User: The target here is phage N-6-adenine-methyltransferase, possibly only one domain of it. The site looks chemically mixed: greasy residues such as Leu22, Trp40, Pro41 and Met51 sit among positive Lys19, Lys23 and Arg27, with acidic Glu44 close by. A binder has to cover the grease without bringing the wrong charge to the wrong spot. The binder is a nanobody, and both chains are numbered straight through from the first residue shown.
Target sequence: MNTRFEKSVRSSDEWYTPKEVLKALGRFDLDPCAPIRPLWPTAEVMYDRNMDGLSLKWEGRVWLNPPYSRPLIEQFVRKLAEHGNGIALLFNRCDSKMFQDVIFEKATGMKFLRHRIRFYRPDGTRGDSPGCGSILIAFGVENAEVLKNCSIEGKYVQLN
Starting nanobody: QVQLVESGGGLVQPGGSLRLSCAASGSDYIILQSGWYRQAPGKQRELVAHITSGGTIYYADSVKGRFTISRDNAKNTVYLQMNSLKPEDTAVYYCNEYVRRKGSGWYDVSGWQESWGQGTQVTVSS

Here is the predicted structure of the unmutated complex.
């Protein structure tokens, strides 16, 4: 076992979307922002940060939990909007240019989650509640329908 | 359990070529992603090339244009064709695959597995 590789991959700041959230939304074909060593599959095809998911071809139904660094977060969201088929998970911070110029213009619908998501730590233990809530954002009519009908509690808002 | 066996390594002169193979064997699994990593002495293991089940390919900048990854689904085998080899390509090459057990649910962690081969040495020297 290569402990240097494992230590560098297990950087302590990564937080993982609960598999229950993914299960409630259904099967995804691509995660272009997957963790380097995922605790569970987020999608059938997973691009991690070593692969530069922005430069690669996106196909199928996309799950997007983008990095919260500029300009990357906006670039990933713009590519998802251009792709037109997927669901993004973002924090409830709608004052950004990304929300005003991309999400409100291009998303089919969104769901403001009732409860804050408790993300998982790299060791598989569940973390504390974050300081803000989350929004699921759908691109494409089928993904919007999933947000309306899924078991995740929240308020759905139709956009485009 | 999935077992990965690399072959095709060896000693080659600069400018030469080698073809690495990674054969997957074991219980009923679906291979989601296949890739090649390499580790030179005293360095961290680094991603060389990656191919998804859908055929999307990534190459590290240091090998782009010289290496080609491909997959034979009938043989459950992933290849790395290495051309125009340089001394800096000297390393142990490891194949890596993410697999899911057939019949498991998509988010069933017990069916998910990351597997590594034991490695094959590639040495490029004059």
């Amino acid at each position: 076992m290569n402990t240097r590789f494992e230590k560098s991959v297990r950087s302590s700041d990564e937080w993982y979307t609960p598999k229950e959230v993914l299960k409630a939304l259904g099967r995804f074909d691509l995660d272009p922002c997957a963790p380097i060593r995922p605790l569970w599959p987020t999608a059938e095809v997973m691009y991690d940060r070593n692969m530069d998911g922005l430069s690669l071809k996106w196909e199928g139904r996309v799950w997007l939990n983008p990095p919260y660094s500029r300009p990357l977060i906006e670039q990933f969201v713009r590519k998802l909007a251009e792709h037109g088929n997927g669901i993004a998970l973002l924090f409830n911070r709608c004052d950004s240019k990304m929300f005003q110029d991309v999400i409100f213009e291009k998303a089919t619908g969104m769901k403001f989650l009732r409860h804050r998501i408790r993300f998982y730590r790299p060791d598989g233990t569940r973390g504390d509640s974050p300081g803000c809530g989350s929004i699921l954002i759908a691109f494409g009519v089928e993904n919007a329908e999933v947000l309306k009908n899924c078991s995740i509690e929240g308020k759905y808002v139709q956009l485009n | 359990q999935v077992q990965l066996v690399e072959s095709g390594g060896g000693l080659v002169q600069p400018g030469g070529s080698l073809r690495l193979s990674c054969a997957a064997s074991g219980s009923d699994y679906i291979i989601l992603q296949s890739g090649w990593y390499r580790q030179a002495p005293g360095k961290q293991r680094e991603l060389v090339a990656h191919i998804t089940s859908g055929g999307t390919i990534y190459y590290a900048d240091s090998v782009k244009g010289r290496f080609t990854i491909s997959r034979d689904n009938a043989k459950n085998t992933v290849y790395l064709q290495m051309n125009s080899l340089k001394p800096e390509d000297t390393a142990v090459y490891y194949c890596n695959e993410y697999v899911r057990r057939k019949g498991s649910g998509w988010y069933d962690v017990s069916g998910w597995q990351e597997s590594w081969g034991q490695g094959t040495q590639v040495t490029v020297s004059s």

Advisor: One caution applies throughout. Both the structures and the verdicts are computed: a model predicts each complex, and a verdict reflects how it rates that interface, not a measurement. Whether any of these nanobodies really binds is unknown.

User: Take Y107M/W112I, both in CDR3. Tyr107 packs against the target's Leu22, Lys23, Pro41 and Thr42 and hydrogen-bonds to the backbone of Gly26 and Thr42. Trp112 covers Pro38, Trp40 and Pro41. What happens to affinity?

Advisor: It is predicted to fall a long way, so the starting design remains the incumbent. The model finds no reliable placement for the new side chains. Isoleucine offers less surface than tryptophan to the prolines and Trp40, which may contribute, but the two swaps can't be separated.

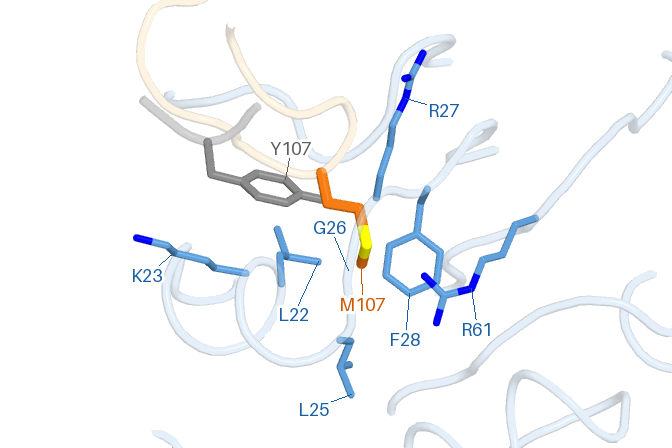
Y107M in CDR3, laid onto the earlier design's pose, near the target's Leu22, Lys23 and Gly26; the old side chain is gray, the new one orange and the target's residues blue. In every panel, a dashed line is a polar contact in that particular model; only those that persist from model to model count as bonds in the text.

User: Now Y58F/Y107R. Tyr58, in CDR2, packs on Asn50 and Met51 of a target helix; Tyr107 has the contacts just described. Is this mutant harmful or helpful?

Advisor: Harmful, by the model's estimate, and the incumbent stays. Neither new side chain gets a trustworthy position. Arg107 would put positive charge near Lys23 and Arg27, a plausible source of repulsion, though Y58F changes at the same time.

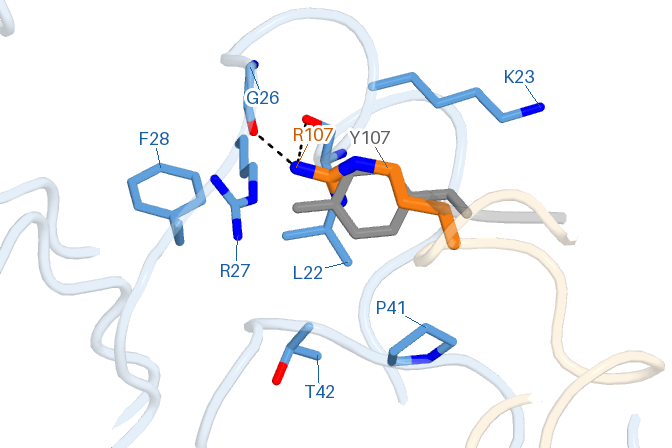
Y107R in CDR3, with the target's Lys23, Arg27, Pro41 and Thr42 among the residues drawn.

User: How does S53L/Y58W rank against the incumbent? Both positions are in CDR2. Ser53 only grazes the target's Glu44 and Val45, while Tyr58 rests on Asn50 and Met51.

Advisor: The incumbent is predicted to bind more strongly. The modelled contacts of Leu53 and Trp58 are too uncertain to read. Tryptophan is bulkier than tyrosine and may not fit against the helix, but Leu53 could equally be at fault.

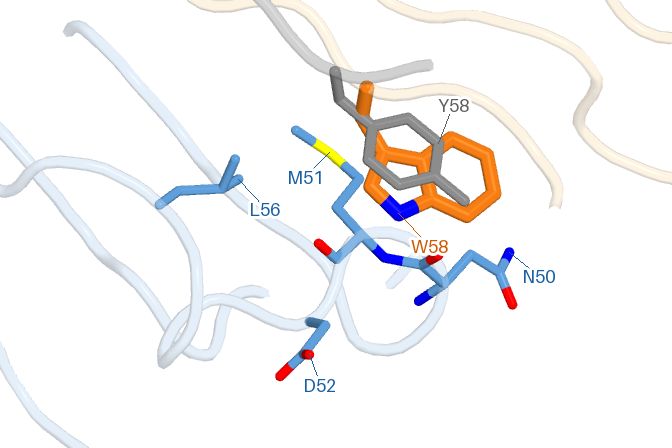
Y58W in CDR2, beside the target's Asn50, Met51, Asp52 and Leu56.

User: Next, Y98F/V109L, two CDR3 swaps. Tyr98 packs on the target's Pro38 and Val109 on its Lys19. What happens to affinity?

Advisor: The model expects it to fall, so nothing is carried forward. Both swaps are modest and keep the side chains largely greasy. With no dependable pose for either, the contacts don't explain the loss.

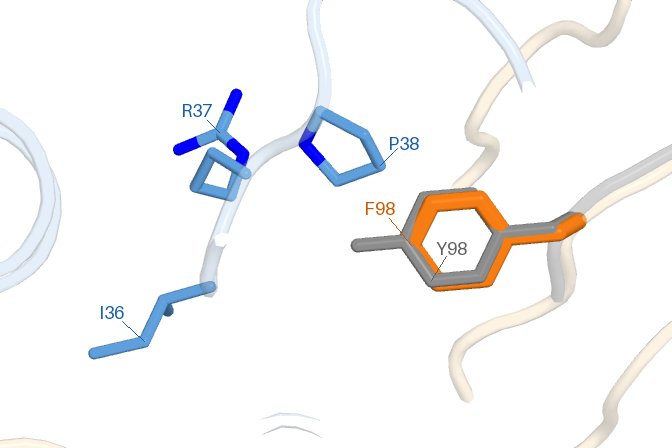
Y98F in CDR3, laid onto the earlier design's pose, near the target's Ile36, Arg37 and Pro38.

User: What about T52I/I57V in CDR2? Thr52 makes slight contact with the target's Val45, and Ile57 has no steady contact at all. Harmful or helpful?

Advisor: Harmful, according to the prediction; the incumbent holds. The new side chains can't be placed with confidence, and the old ones did little at the interface, so the contacts give no clear reason.

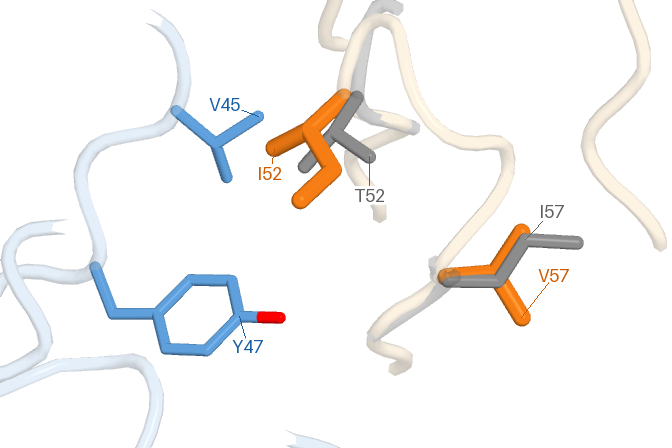
T52I/I57V in CDR2, laid onto the earlier design's pose, with the target's Val45 and Tyr47.

User: Consider Y107L/E114Y in CDR3. Tyr107 still has its packing and its two backbone hydrogen bonds, and Glu114 forms a salt bridge with the target's Arg37. Which ranks higher, mutant or incumbent?

Advisor: The mutant is predicted to bind more strongly, so it becomes the incumbent, carrying Leu107 and Tyr114. Leu107 packs on Leu22, Lys23 and Pro41, and Tyr114 packs on Arg37 in place of the salt bridge. Elsewhere, the binder's Leu47 gains Asn50 and Trp106 gains Thr42, while Tyr98 loses Pro38, Trp106 loses Glu44 and Val109 loses Lys19. Leucine plausibly suits the greasy Leu22 and Pro41, but the gain belongs to the pair.

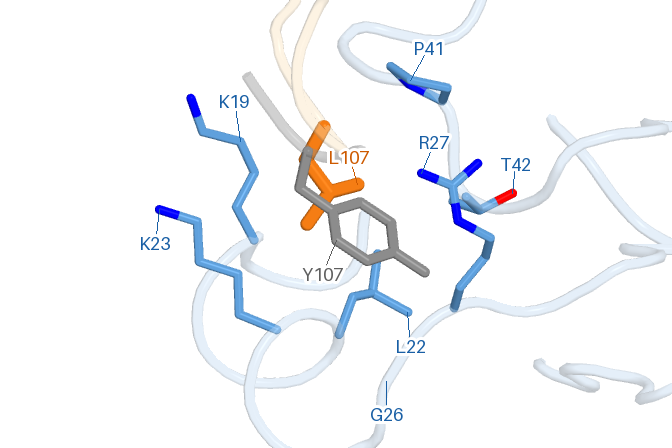
Y107L in CDR3, with the target's Leu22, Lys23, Pro41 and Thr42 among the residues drawn.

User: On that new incumbent, try T52I/V109G. Thr52 in CDR2 packs on the target's Val45, and Val109 in CDR3 now packs on Trp40. What happens to affinity?

Advisor: A drop is predicted, and the incumbent stays. Ile52 still packs on Val45, but Gly109 loses Trp40 and merely brushes Lys19. Glycine has no side chain to cover the tryptophan, which probably matters, though Ile52 isn't cleared.

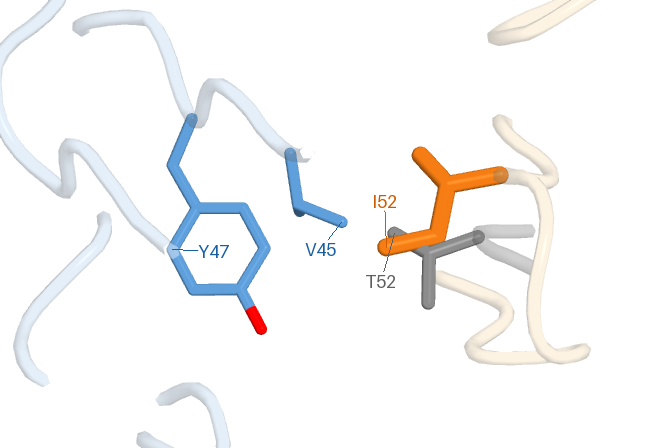
T52I in CDR2, beside the target's Val45 and Tyr47.

User: R100S/Y114F, both in CDR3? Arg100 forms a salt bridge with the target's Glu44, despite sitting near the like-charged Arg27. Tyr114 packs on Arg37. Harmful or helpful?

Advisor: Strongly harmful in the model's view, so neither swap is kept. The interface is no longer placed with confidence. Serine is uncharged and can't replace the salt bridge to Glu44, which is the likelier cause, but the pair was tested together.

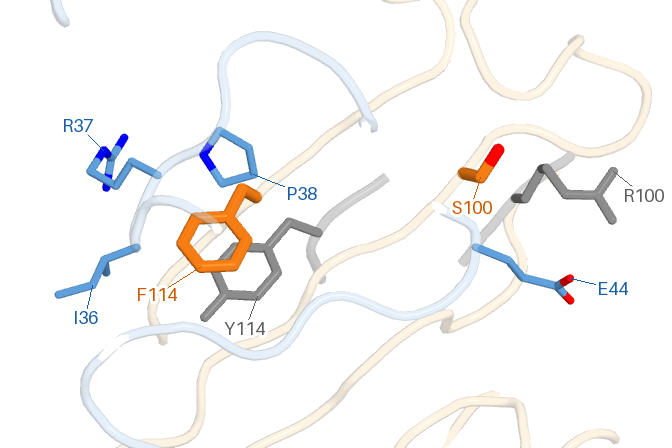
R100S/Y114F in CDR3, with the target's Ile36, Arg37, Pro38 and Glu44.

User: Rank L107R/V109L against the incumbent. In CDR3, Leu107 packs on the target's Leu22, Lys23 and Pro41, and Val109 on its Trp40.

Advisor: The incumbent comes out stronger in the prediction. Arg107 keeps only Lys23, while Leu109 touches both Lys19 and Trp40. Swapping a greasy side chain for a positive one beside a lysine is a reasonable explanation, and the extra contact from Leu109 doesn't rescue the pair.

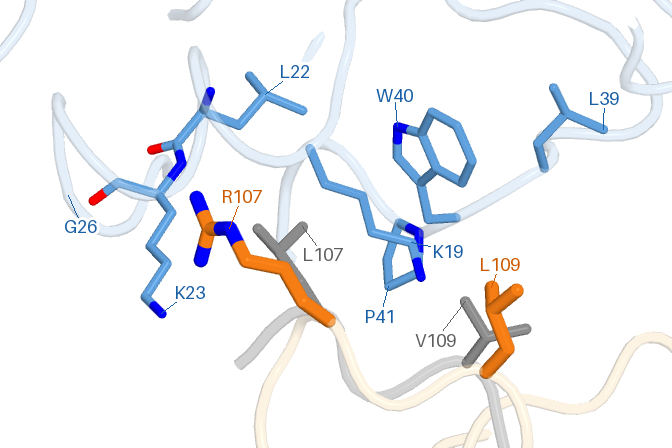
L107R/V109L in CDR3, with the target's Lys19, Leu22, Lys23 and Trp40 among the residues drawn.

User: Back to CDR2 with T56S/Y58I. The binder's Thr56 packs on the target's Leu56. Tyr58 packs on Met51 and Leu56 and hydrogen-bonds to the backbone of Asn50. What happens to affinity?

Advisor: It is expected to fall, leaving the incumbent in place. Neither replacement has a dependable modelled contact. Isoleucine is greasy but lacks an aromatic ring, which may be what Met51 and Leu56 miss; T56S could also contribute.

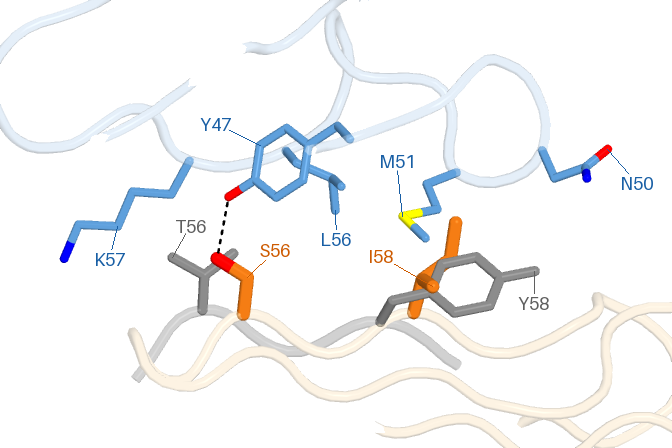
T56S/Y58I in CDR2, with the target's Asn50, Met51 and Leu56 among the residues drawn.

User: And T52D/Y98F? Thr52, in CDR2, packs on the target's Val45; Tyr98, in CDR3, hydrogen-bonds to the backbone of Ile36. Harmful or helpful?

Advisor: Neither; the prediction is roughly neutral, and the incumbent is retained. Asp52 still packs on Val45 and adds a hydrogen bond to Tyr47. Phe98 gives up the bond at Ile36 but packs on Pro41 and Met46. Those gains and losses may simply offset.

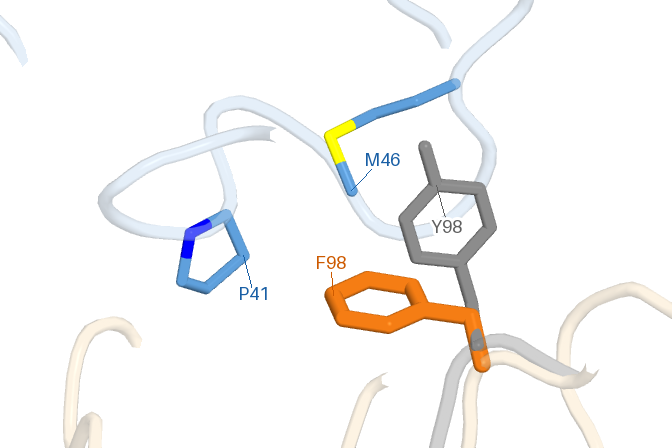
Y98F in CDR3, with the old binder laid onto the new pose, near the target's Pro41 and Met46.

User: How does I57Y/Y58G rank? In CDR2, Ile57 just reaches the target's Leu56, and Tyr58 still holds Met51, Leu56 and the backbone of Asn50.

Advisor: The incumbent is predicted to be the stronger binder. Tyr57 gains nothing over Ile57, and Gly58 has no steady contact, although Trp106 picks up Glu44. Losing the whole side chain at 58 is the probable reason.

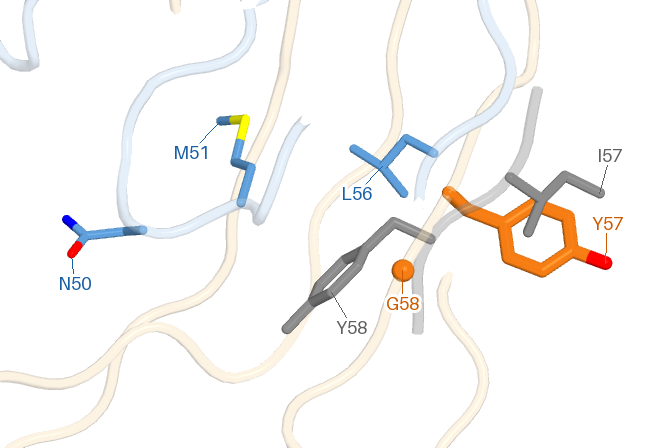
I57Y/Y58G in CDR2, beside the target's Asn50, Met51 and Leu56.

User: Does I57T/Y58A fare differently? The starting contacts at both positions are the same as in the previous question. What happens to affinity?

Advisor: Again a fall is predicted, and the incumbent stands. Thr57 still just reaches Leu56; Ala58 packs on Leu56 but loses Met51 and the hydrogen bond. Alanine is probably too small to cover this patch.

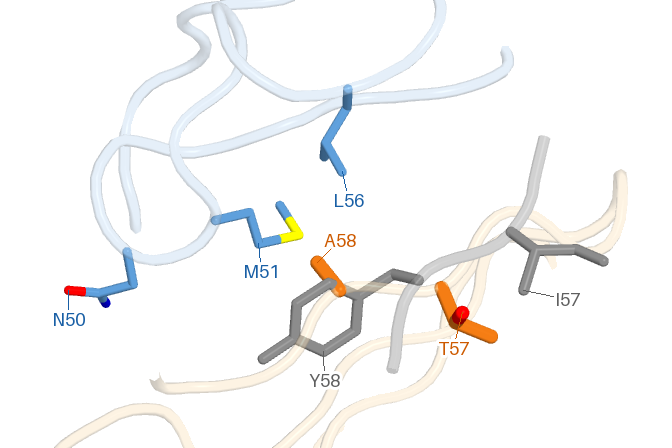
I57T/Y58A in CDR2, beside the target's Asn50, Met51 and Leu56.

User: Now Y58F/Y98R. Tyr58 in CDR2 has the contacts already described, and Tyr98 in CDR3 hydrogen-bonds to the backbone of Ile36. Harmful or helpful?

Advisor: Helpful, and by a large margin in the prediction. The mutant becomes the incumbent, carrying Phe58 and Arg98. Phe58 keeps Met51 and Leu56 without the hydrogen bond to Asn50. Arg98 trades Ile36 for a hydrogen bond to the backbone of Glu44 and packs on Met46. A positive side chain plausibly suits the neighborhood of acidic Glu44, but the pair shares the credit.

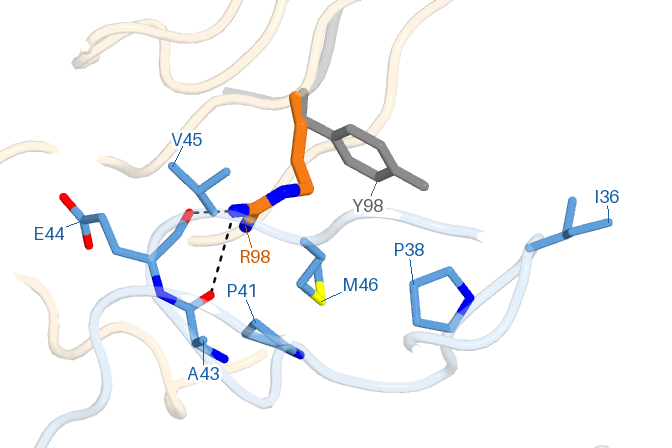
Y98R in CDR3, with the target's Ile36, Glu44, Val45 and Met46 among the residues drawn.

User: Rank Q33R/T56I against this incumbent. Gln33, in CDR1, packs on the target's Val45 and Met46 and hydrogen-bonds to the backbone of Met46. Thr56, in CDR2, packs on Leu56.

Advisor: The incumbent is predicted to bind far more strongly. Neither new side chain has a reliable position. Arginine is larger than glutamine and charged, so it may disturb a snug contact with Val45 and Met46, but T56I is not ruled out.

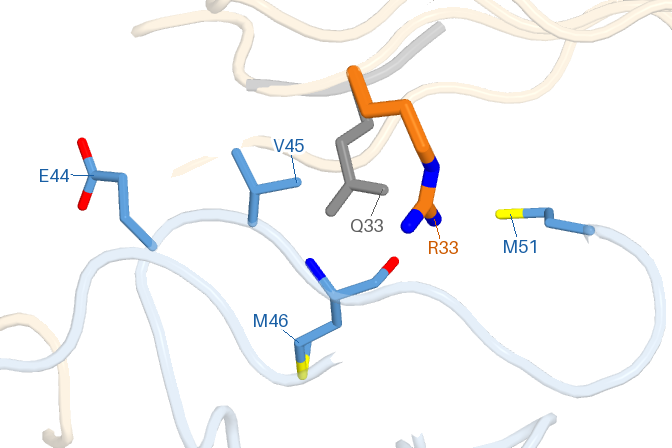
Q33R in CDR1, laid onto the earlier design's pose, near the target's Glu44, Val45, Met46 and Met51.

User: Which design is the overall best, then?

Advisor: It is the incumbent with Y58F, Y98R, Y107L and E114Y, predicted to be far better than the start, with moderate confidence in its interface.
Best design: QVQLVESGGGLVQPGGSLRLSCAASGSDYIILQSGWYRQAPGKQRELVAHITSGGTIFYADSVKGRFTISRDNAKNTVYLQMNSLKPEDTAVYYCNERVRRKGSGWLDVSGWQYSWGQGTQVTVSS

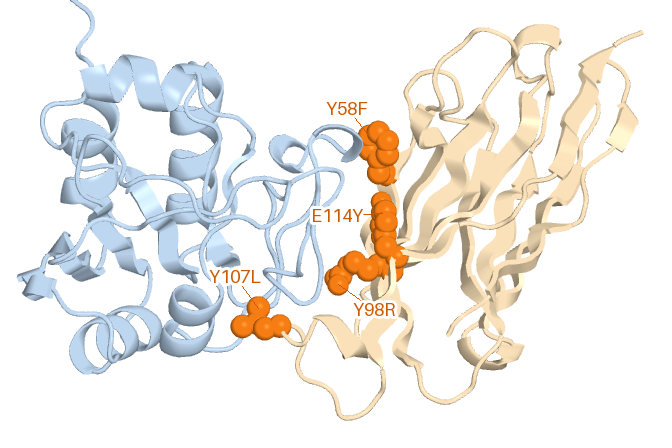
The whole complex, target pale blue and binder pale orange, with the side chains that differ from the start shown as orange spheres.

User: So what does this target want from a binder?

Advisor: Every mutant changes two residues, so these are leanings. At 58, the predictions favor an aromatic ring over Met51 and Leu56: phenylalanine is in the best design, while isoleucine, glycine and alanine all sit in losing pairs. Tryptophan does too, so bigger isn't clearly better. At 107, they favor greasy leucine against Leu22; arginine, close to Lys23, loses in both its pairs.

Positive charge looks better placed around Glu44, where Arg100 forms a salt bridge and Arg98 bonds to the backbone. Phenylalanine at 98 gives no predicted gain. Valine at 109 is worth keeping against Trp40, since glycine and leucine both appear in losing pairs. Trp112, over Pro38 and Pro41, and Gln33, against Val45 and Met46, also look worth preserving.

In CDR2, Thr56 packs on Leu56, and neither serine nor isoleucine there comes with a gain. Thr52 tolerates aspartate in a neutral pair, while isoleucine loses twice. Tyr114 is less certain: it arrives in a winning pair but makes no listed contact in the final model. Above all, the predictions advise against positive charge beside Lys23, shrinking residue 58, or giving up Arg100.